How does a small helical protein hold on to a surface that is crowded with arginines, dotted with a few acids and broken up by ridges of proline? Positive charge invites acids, proline offers flat greasy patches, and exposed loop backbone asks for hydrogen bonds, all within a few steps of one another. The surface belongs to a haloacid dehalogenase from Collinsella, a member of a large enzyme family that includes many phosphatases. Structures and outcomes here are all computed, not measured: they are plausible, but no experiment has checked them.

The target's sequence: MLELSKCPVVLFDFDGTVVNTGPAVLRVARQTLHEAGFDDAEIPDLTPIIGPPIEQGFIITMGVDRPQADRLVERYREIFNETVRPGDYPPLPGMVELLEDLKASGRRLAVATSRLETSCNTMLRGIGLDVFEVVCGRVHGVRETKADSIRGALAGLGASPAEAVMVGDRHNDVDGAHEVGLPCVGLYSGAASPGEHERAGAECVCHSVQELRGVLLA
The binder we start from, a 63-residue minibinder: GDEEIRAEIERLKELREMTEEELEEAIAKVGSEDDIERLLPVDMIYENLDNINYYIDRLEAML

The binder lays helix 1 and helix 2 against the target. Each variant below alters the reference, meaning the best design so far, and replaces it only if it is predicted to do better.

Begin with charge. Binder R11, on helix 1, sits near target R66, like facing like, while N48, on helix 2, hydrogen-bonds to E55 and to the backbone of I54. What does R11Y/N48Q do? The variant is predicted to strengthen binding, and it becomes the reference. Y11 now packs on R66, and Q48 keeps N48's hydrogen bonds while also touching P53. Losing the like-charge contact probably helps, though the pair was tested together and the credit can't be divided.

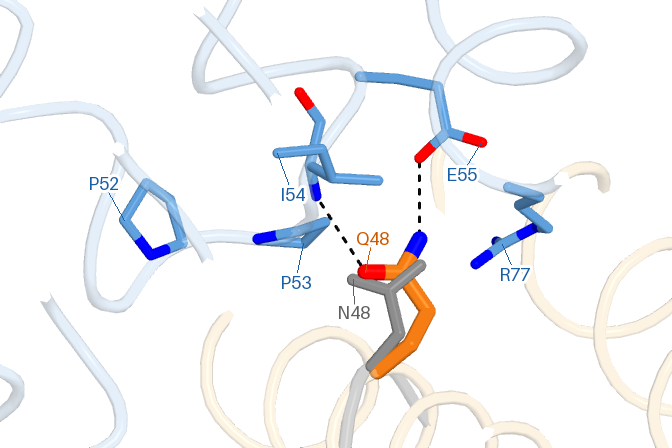
Close-up of N48Q beside target P52, P53, I54, E55 and R77, with the old side chain gray, the new one orange and the target's residues blue. Throughout, dashed lines are the polar contacts of just the one model drawn; only those that persist from model to model count as bonds in the text.

Now consider several polar and charged swaps along helix 2: D43Q/M44K/Q48E/R58Q. D43 forms a salt bridge with target R115 and hydrogen-bonds to S119 and the backbone of L116. M44 packs on Y76, R77 and F80, Q48 serves I54 and E55, and R58 lies against R199 despite the like charge. Can the helix absorb all four? The variant is predicted to be very harmful, and the reference stands. The model no longer finds a dependable way to dock it. One likely factor is that Q43 has no charge to offer R115.

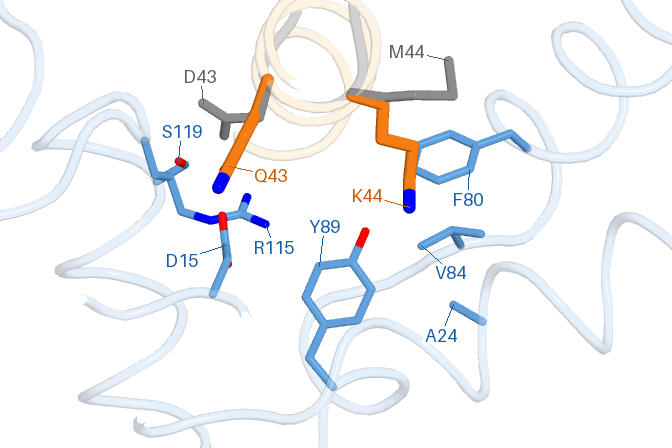
D43Q and M44K laid onto the reference's pose, near target D15, A24, F80, V84, Y89, R115 and S119.

What if a polar residue turns greasy? Binder N51, on helix 2, hydrogen-bonds to target R170 and the backbone of G51, and packs on P52 and P53. Take N51M alone. It falls far behind in the prediction, so N51 stays. No reliable docked arrangement survives, and here a single substitution carries the blame. Methionine's side chain can't replace those hydrogen bonds, which probably matters more than any gain in greasiness.

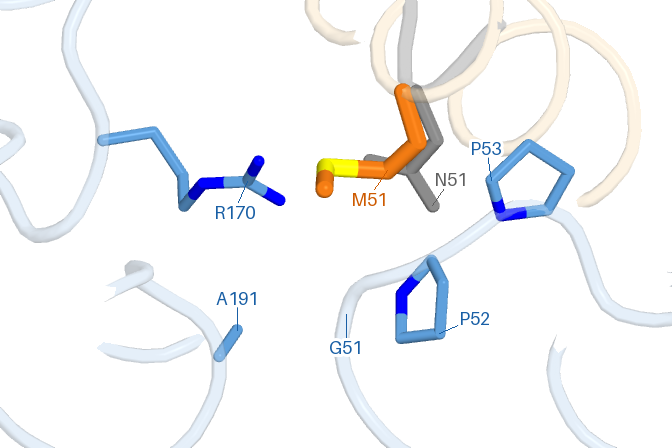
N51M laid onto the reference's pose, near target G51, P52, P53, R170 and A191.

Suppose the greasy swaps are spread along helix 2, as E37I/L40F/D43T/Y55L. E37 pairs with target R85, L40 packs on V84, R85 and P86, D43 holds R115, and Y55 lies on P52 and P53. Is this surface greasy enough to welcome them? The variant is predicted to weaken binding severely, and none of it is kept. The docked pose is lost again. Removing the acids that face R85 and R115 is a plausible cause, but the bundle hides each share.

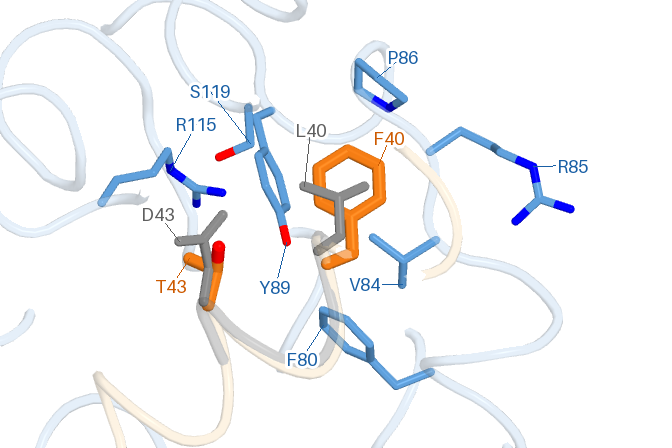
L40F and D43T laid onto the reference's pose, near target F80, V84, R85, P86, Y89, R115 and S119.

Next comes D43P/Y54R. D43 has the same R115 contacts as before; Y54, near the end of helix 2, packs on target H171 and E196 and hydrogen-bonds to R199. Could an arginine use E196 instead? The prediction is strongly destabilizing, and the reference is unchanged. The model gives no trustworthy placement. Proline fits poorly within a helix and brings no charge for R115, so it is a reasonable suspect, as is a new arginine near R199.

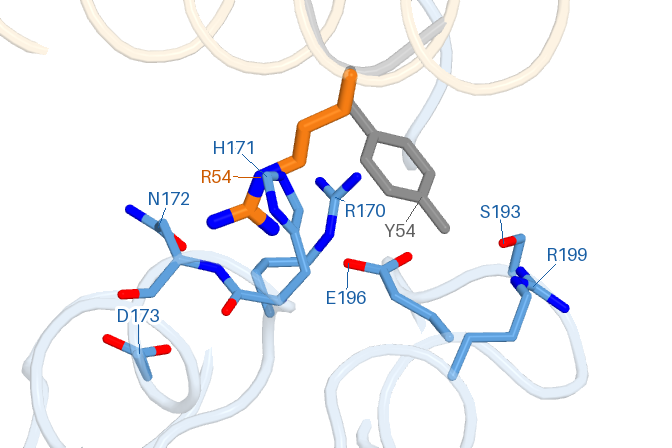
Y54R laid onto the reference's pose, near target R170, H171, N172, D173, S193, E196 and R199.

What about leaving D43 alone and trying E37I/Y46N/Q48E/R58P? E37 bridges to target R85, Y46 packs on L116 and R138, Q48 hydrogen-bonds to E55 and the backbone of I54, and R58 rests on R199. This variant comes out behind, though it still docks, and it is set aside. I37 touches R85 without a salt bridge, N46 only grazes R138, and P58 has no lasting contact. E48 gains a salt bridge with R77 but now sits near E55, acid beside acid. Lost contact at several positions probably outweighs that gain.

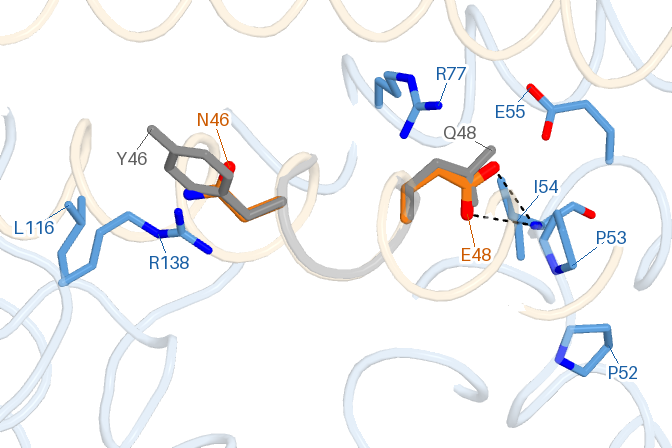
Close-up of Q48E and Y46N beside target P52, P53, I54, E55, R77, L116 and R138.

How closely must greasy side chains fit? I36V/M44L changes only their shape and size. I36 packs on target P86, S119 and T122, and M44 on Y76, R77 and F80. The variant is predicted to be harmful, so I36 and M44 remain. V36 reaches only T122 and L44 lets go of R77, while neighboring L39 picks up T118. Smaller side chains probably cover less of the surface here.

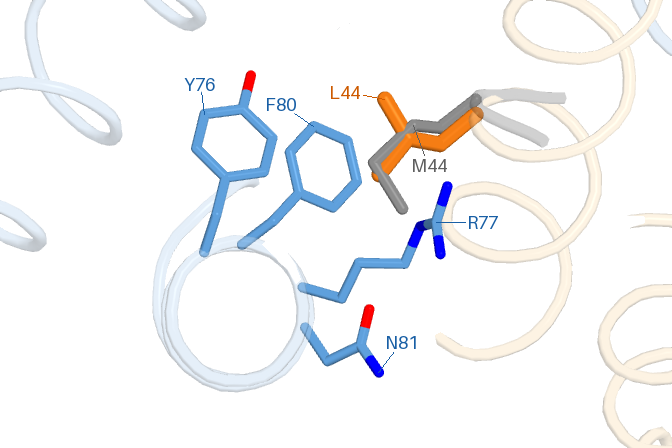
Close-up of M44L beside target Y76, R77, F80 and N81.

Can smaller or less charged side chains serve instead? Look at L12T/E37D/D43Q/Y54S. L12, on helix 1, lightly touches target P53 and Q56; E37 pairs with R85, D43 with R115, and Y54 packs on H171 and E196 and hydrogen-bonds to R199. The complex is predicted to be greatly destabilized, and the reference holds. No convincing docked pose remains. Y54S gives up an aromatic ring and D43Q a charge, but their effects can't be separated.

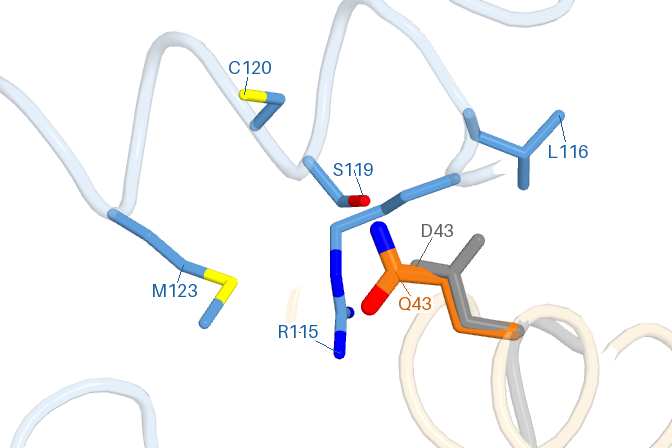
D43Q laid onto the reference's pose, near target R115, L116, S119, C120 and M123.

Now the helix's own proline. Binder P41, on helix 2, packs on target N81. What follows from P41Y by itself? It is predicted to be helpful, and Y41 joins the reference. Y41 reaches both N81 and R77, R38 now hydrogen-bonds to N81's side chain and backbone, and L40 touches Y89. In exchange, E22 loses its salt bridge with R77 and Q48 its contact with P53. The larger aromatic side chain probably earns its place by covering more of the target.

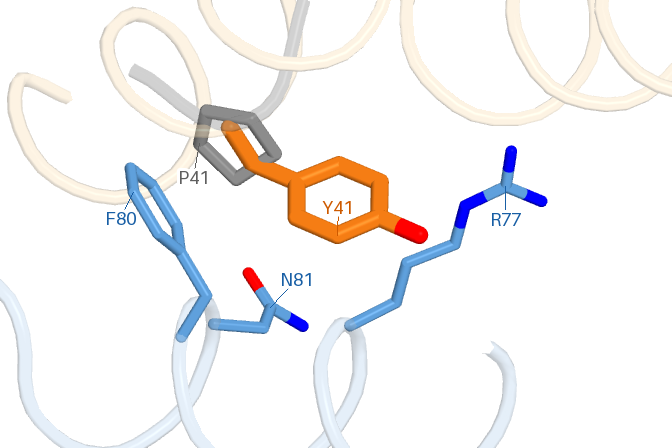
Close-up of P41Y beside target R77, F80 and N81.

Does an aromatic ring need its hydroxyl? Y11R/Y55F tests that at one position and restores an arginine at another. Y11 packs on target R66 and hydrogen-bonds to D70, and Y55 packs on P52 and P53. The variant lands far behind in the prediction, and both tyrosines stay. The model can't settle on a docked pose. The contacts don't explain so large a fall: the starting design carried R11 and still docked, and Y55 shows only packing.

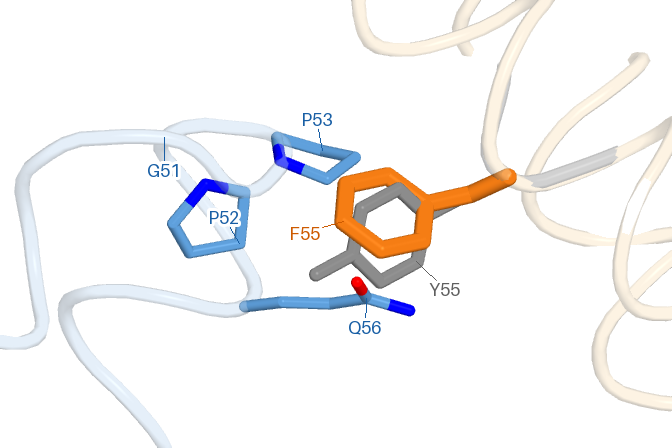
Y55F laid onto the reference's pose, near target G51, P52, P53 and Q56.

Would gentler changes pass? Y11F/L12I/D43E/I45V keeps each residue's general character. Y11 touches target R66 and D70, L12 packs on P53, D43 holds R115, L116 and S119, and I45 packs on R77. Even so, this variant is predicted to weaken binding, and it is not adopted. F11 loses the hydrogen bond to D70, I12 shifts to Q56, and V45 has no steady contact. E43 keeps its charge and the hydrogen bond to L116's backbone, but not the salt bridge or S119. The longer acid probably fits less well, though it isn't tested alone.

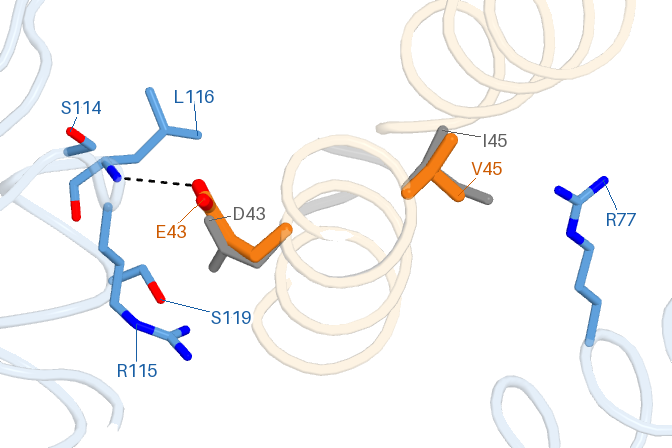
Close-up of D43E and I45V beside target R77, S114, R115, L116 and S119.

If tyrosine works at 41, is a bigger ring better still? L40V/Y41W asks this while trimming a neighbor. L40 packs on target V84, R85, P86 and Y89, and Y41 on R77 and N81. The variant is predicted to be very harmful, and Y41 stays. W41 keeps its contacts, and its backbone hydrogen-bonds to N81, but V40 reaches only F80 and P86. Elsewhere, Y11 loses D70 and I36 loses S119 and T122. The smaller V40 probably leaves a gap, but W41 can't be cleared.

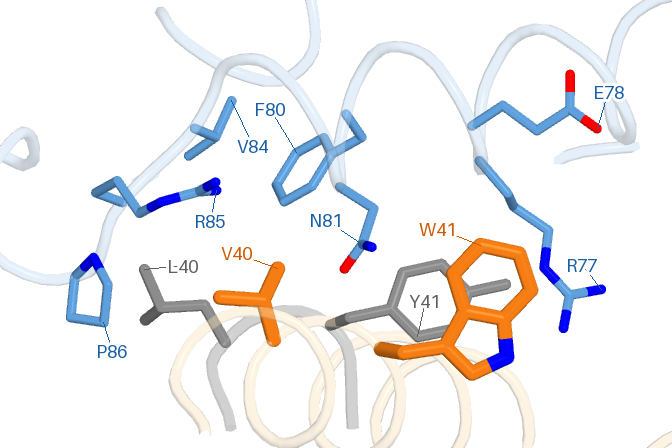
Close-up of L40V and Y41W beside target R77, E78, F80, N81, V84, R85 and P86.

What of E22W/I27Q/I36M/I52R? E22, on helix 1, barely meets target R77; I27 packs on H140, I36 on P86, S119 and T122, and I52 on P53. This one is predicted to weaken binding greatly, and nothing carries over. There are gains: W22 packs on R77, M36 adds M123, and R52 bridges to E55. But Q27 nearly loses H140, E8 loses its hydrogen bond to Q56, and L39 lets go of L116. Polar replacements for greasy I27 and I52 may be costly, yet the contacts only partly account for the drop.

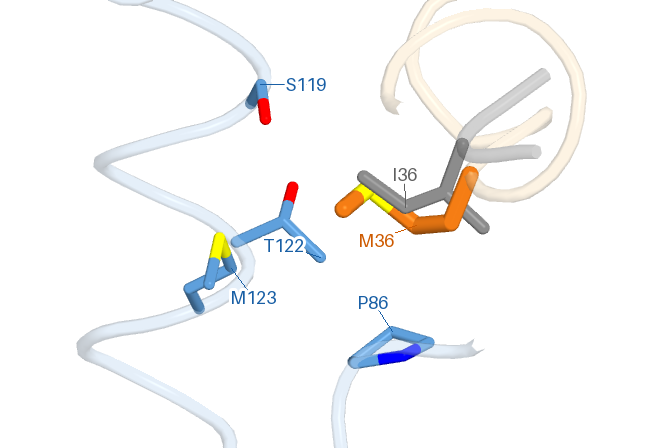
Close-up of I36M beside target P86, S119, T122 and M123.

Turn to helix 1 and the loop after it, with L15V/M18R/E22V/S32G. L15 packs on target E55, E22 barely meets R77, and M18 and S32 touch nothing steadily. Can idle positions be put to work? The variant comes out ahead in the prediction, and all four substitutions enter the reference. R18 forms a salt bridge with D70, V22 packs on R77, V15 stays on E55, and G32 remains free of contact. The new charge pair is a likely contributor, but the bundle shares the credit.

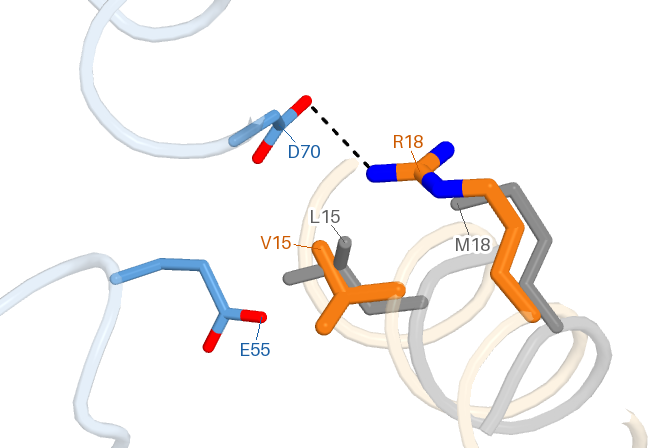
Close-up of L15V and M18R beside target E55 and D70.

Does sheer size help? E8Y/L40W/I52W/R58W goes for bulk. E8 hydrogen-bonds to target Q56 and bridges to R66, L40 packs on V84, R85 and P86, I52 on P53, and R58 sits near R199. The complex is predicted to be strongly destabilized, and the reference stays. Yet W40 gains M123 and S119, W52 keeps P53, and Y8 holds Q56 and R66 without the salt bridge. L12 and V22 lose their contacts. These changes don't fully explain the result; crowding by so much bulk is one possibility.

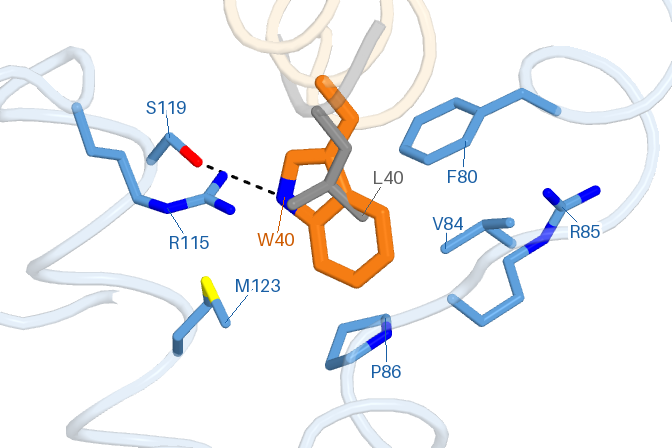
Close-up of L40W beside target F80, V84, R85, P86, R115, S119 and M123.

And bulk at the acid itself, in V22W/D43W? V22 packs on target R77, and D43 holds R115, L116 and S119. Binding is predicted to be far weaker, so V22 and D43 remain. The docked pose dissolves. Tryptophan has no negative charge for R115, the likeliest reason, although W22 is changed at the same time.

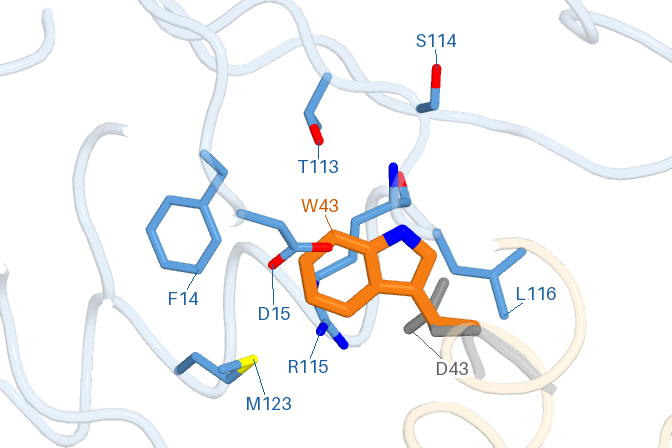
D43W laid onto the reference's pose, near target F14, D15, T113, S114, R115, L116 and M123.

Finally, what does an acid do at 48 on its own? Q48 packs on target I54 and hydrogen-bonds to R77, and the variant is Q48D. The substitution is predicted to be harmless, leaving binding about where it was, and Q48 is retained. D48 bridges to R77 and hydrogen-bonds to the backbone of I54, but lies close to E55. Attraction to R77 and repulsion from E55 probably roughly cancel.

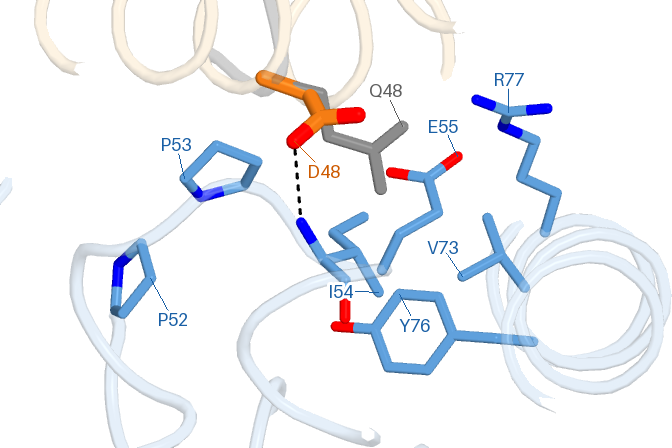
Close-up of Q48D beside target P52, P53, I54, E55, V73, Y76 and R77.

The overall best is therefore the reference carrying R11Y, L15V, M18R, E22V, S32G, P41Y and N48Q, predicted to be far better than the starting design: GDEEIRAEIEYLKEVRERTEEVLEEAIAKVGGEDDIERLLYVDMIYEQLDNINYYIDRLEAML

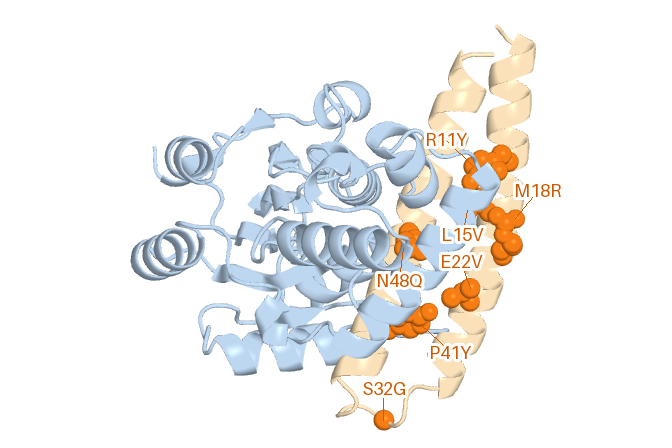
The whole final complex, target pale blue and binder pale orange, with side chains that differ from the start shown as orange spheres.

So what does this target want from a binder? The predictions favor an aspartate at 43, facing R115; every replacement tried there loses, even glutamate, though always in company. They favor asparagine at 51, where the loss is isolated, and tyrosine at 41, where the gain is. Position 48 suits a polar side chain, and glutamine and aspartate do about equally well.

Other lessons rest on bundles and stay tentative. Greasy side chains of the present size look best at 36, 40 and 44, tyrosines at 11, 54 and 55, and glutamate at 37, facing R85. On helix 1, an arginine at 18 can pair with D70, and a small greasy residue at 22 can rest on R77. What to avoid is giving up the acid that faces R115, trading N51's hydrogen bonds for grease, and assuming that more bulk or more contacts must mean stronger predicted binding.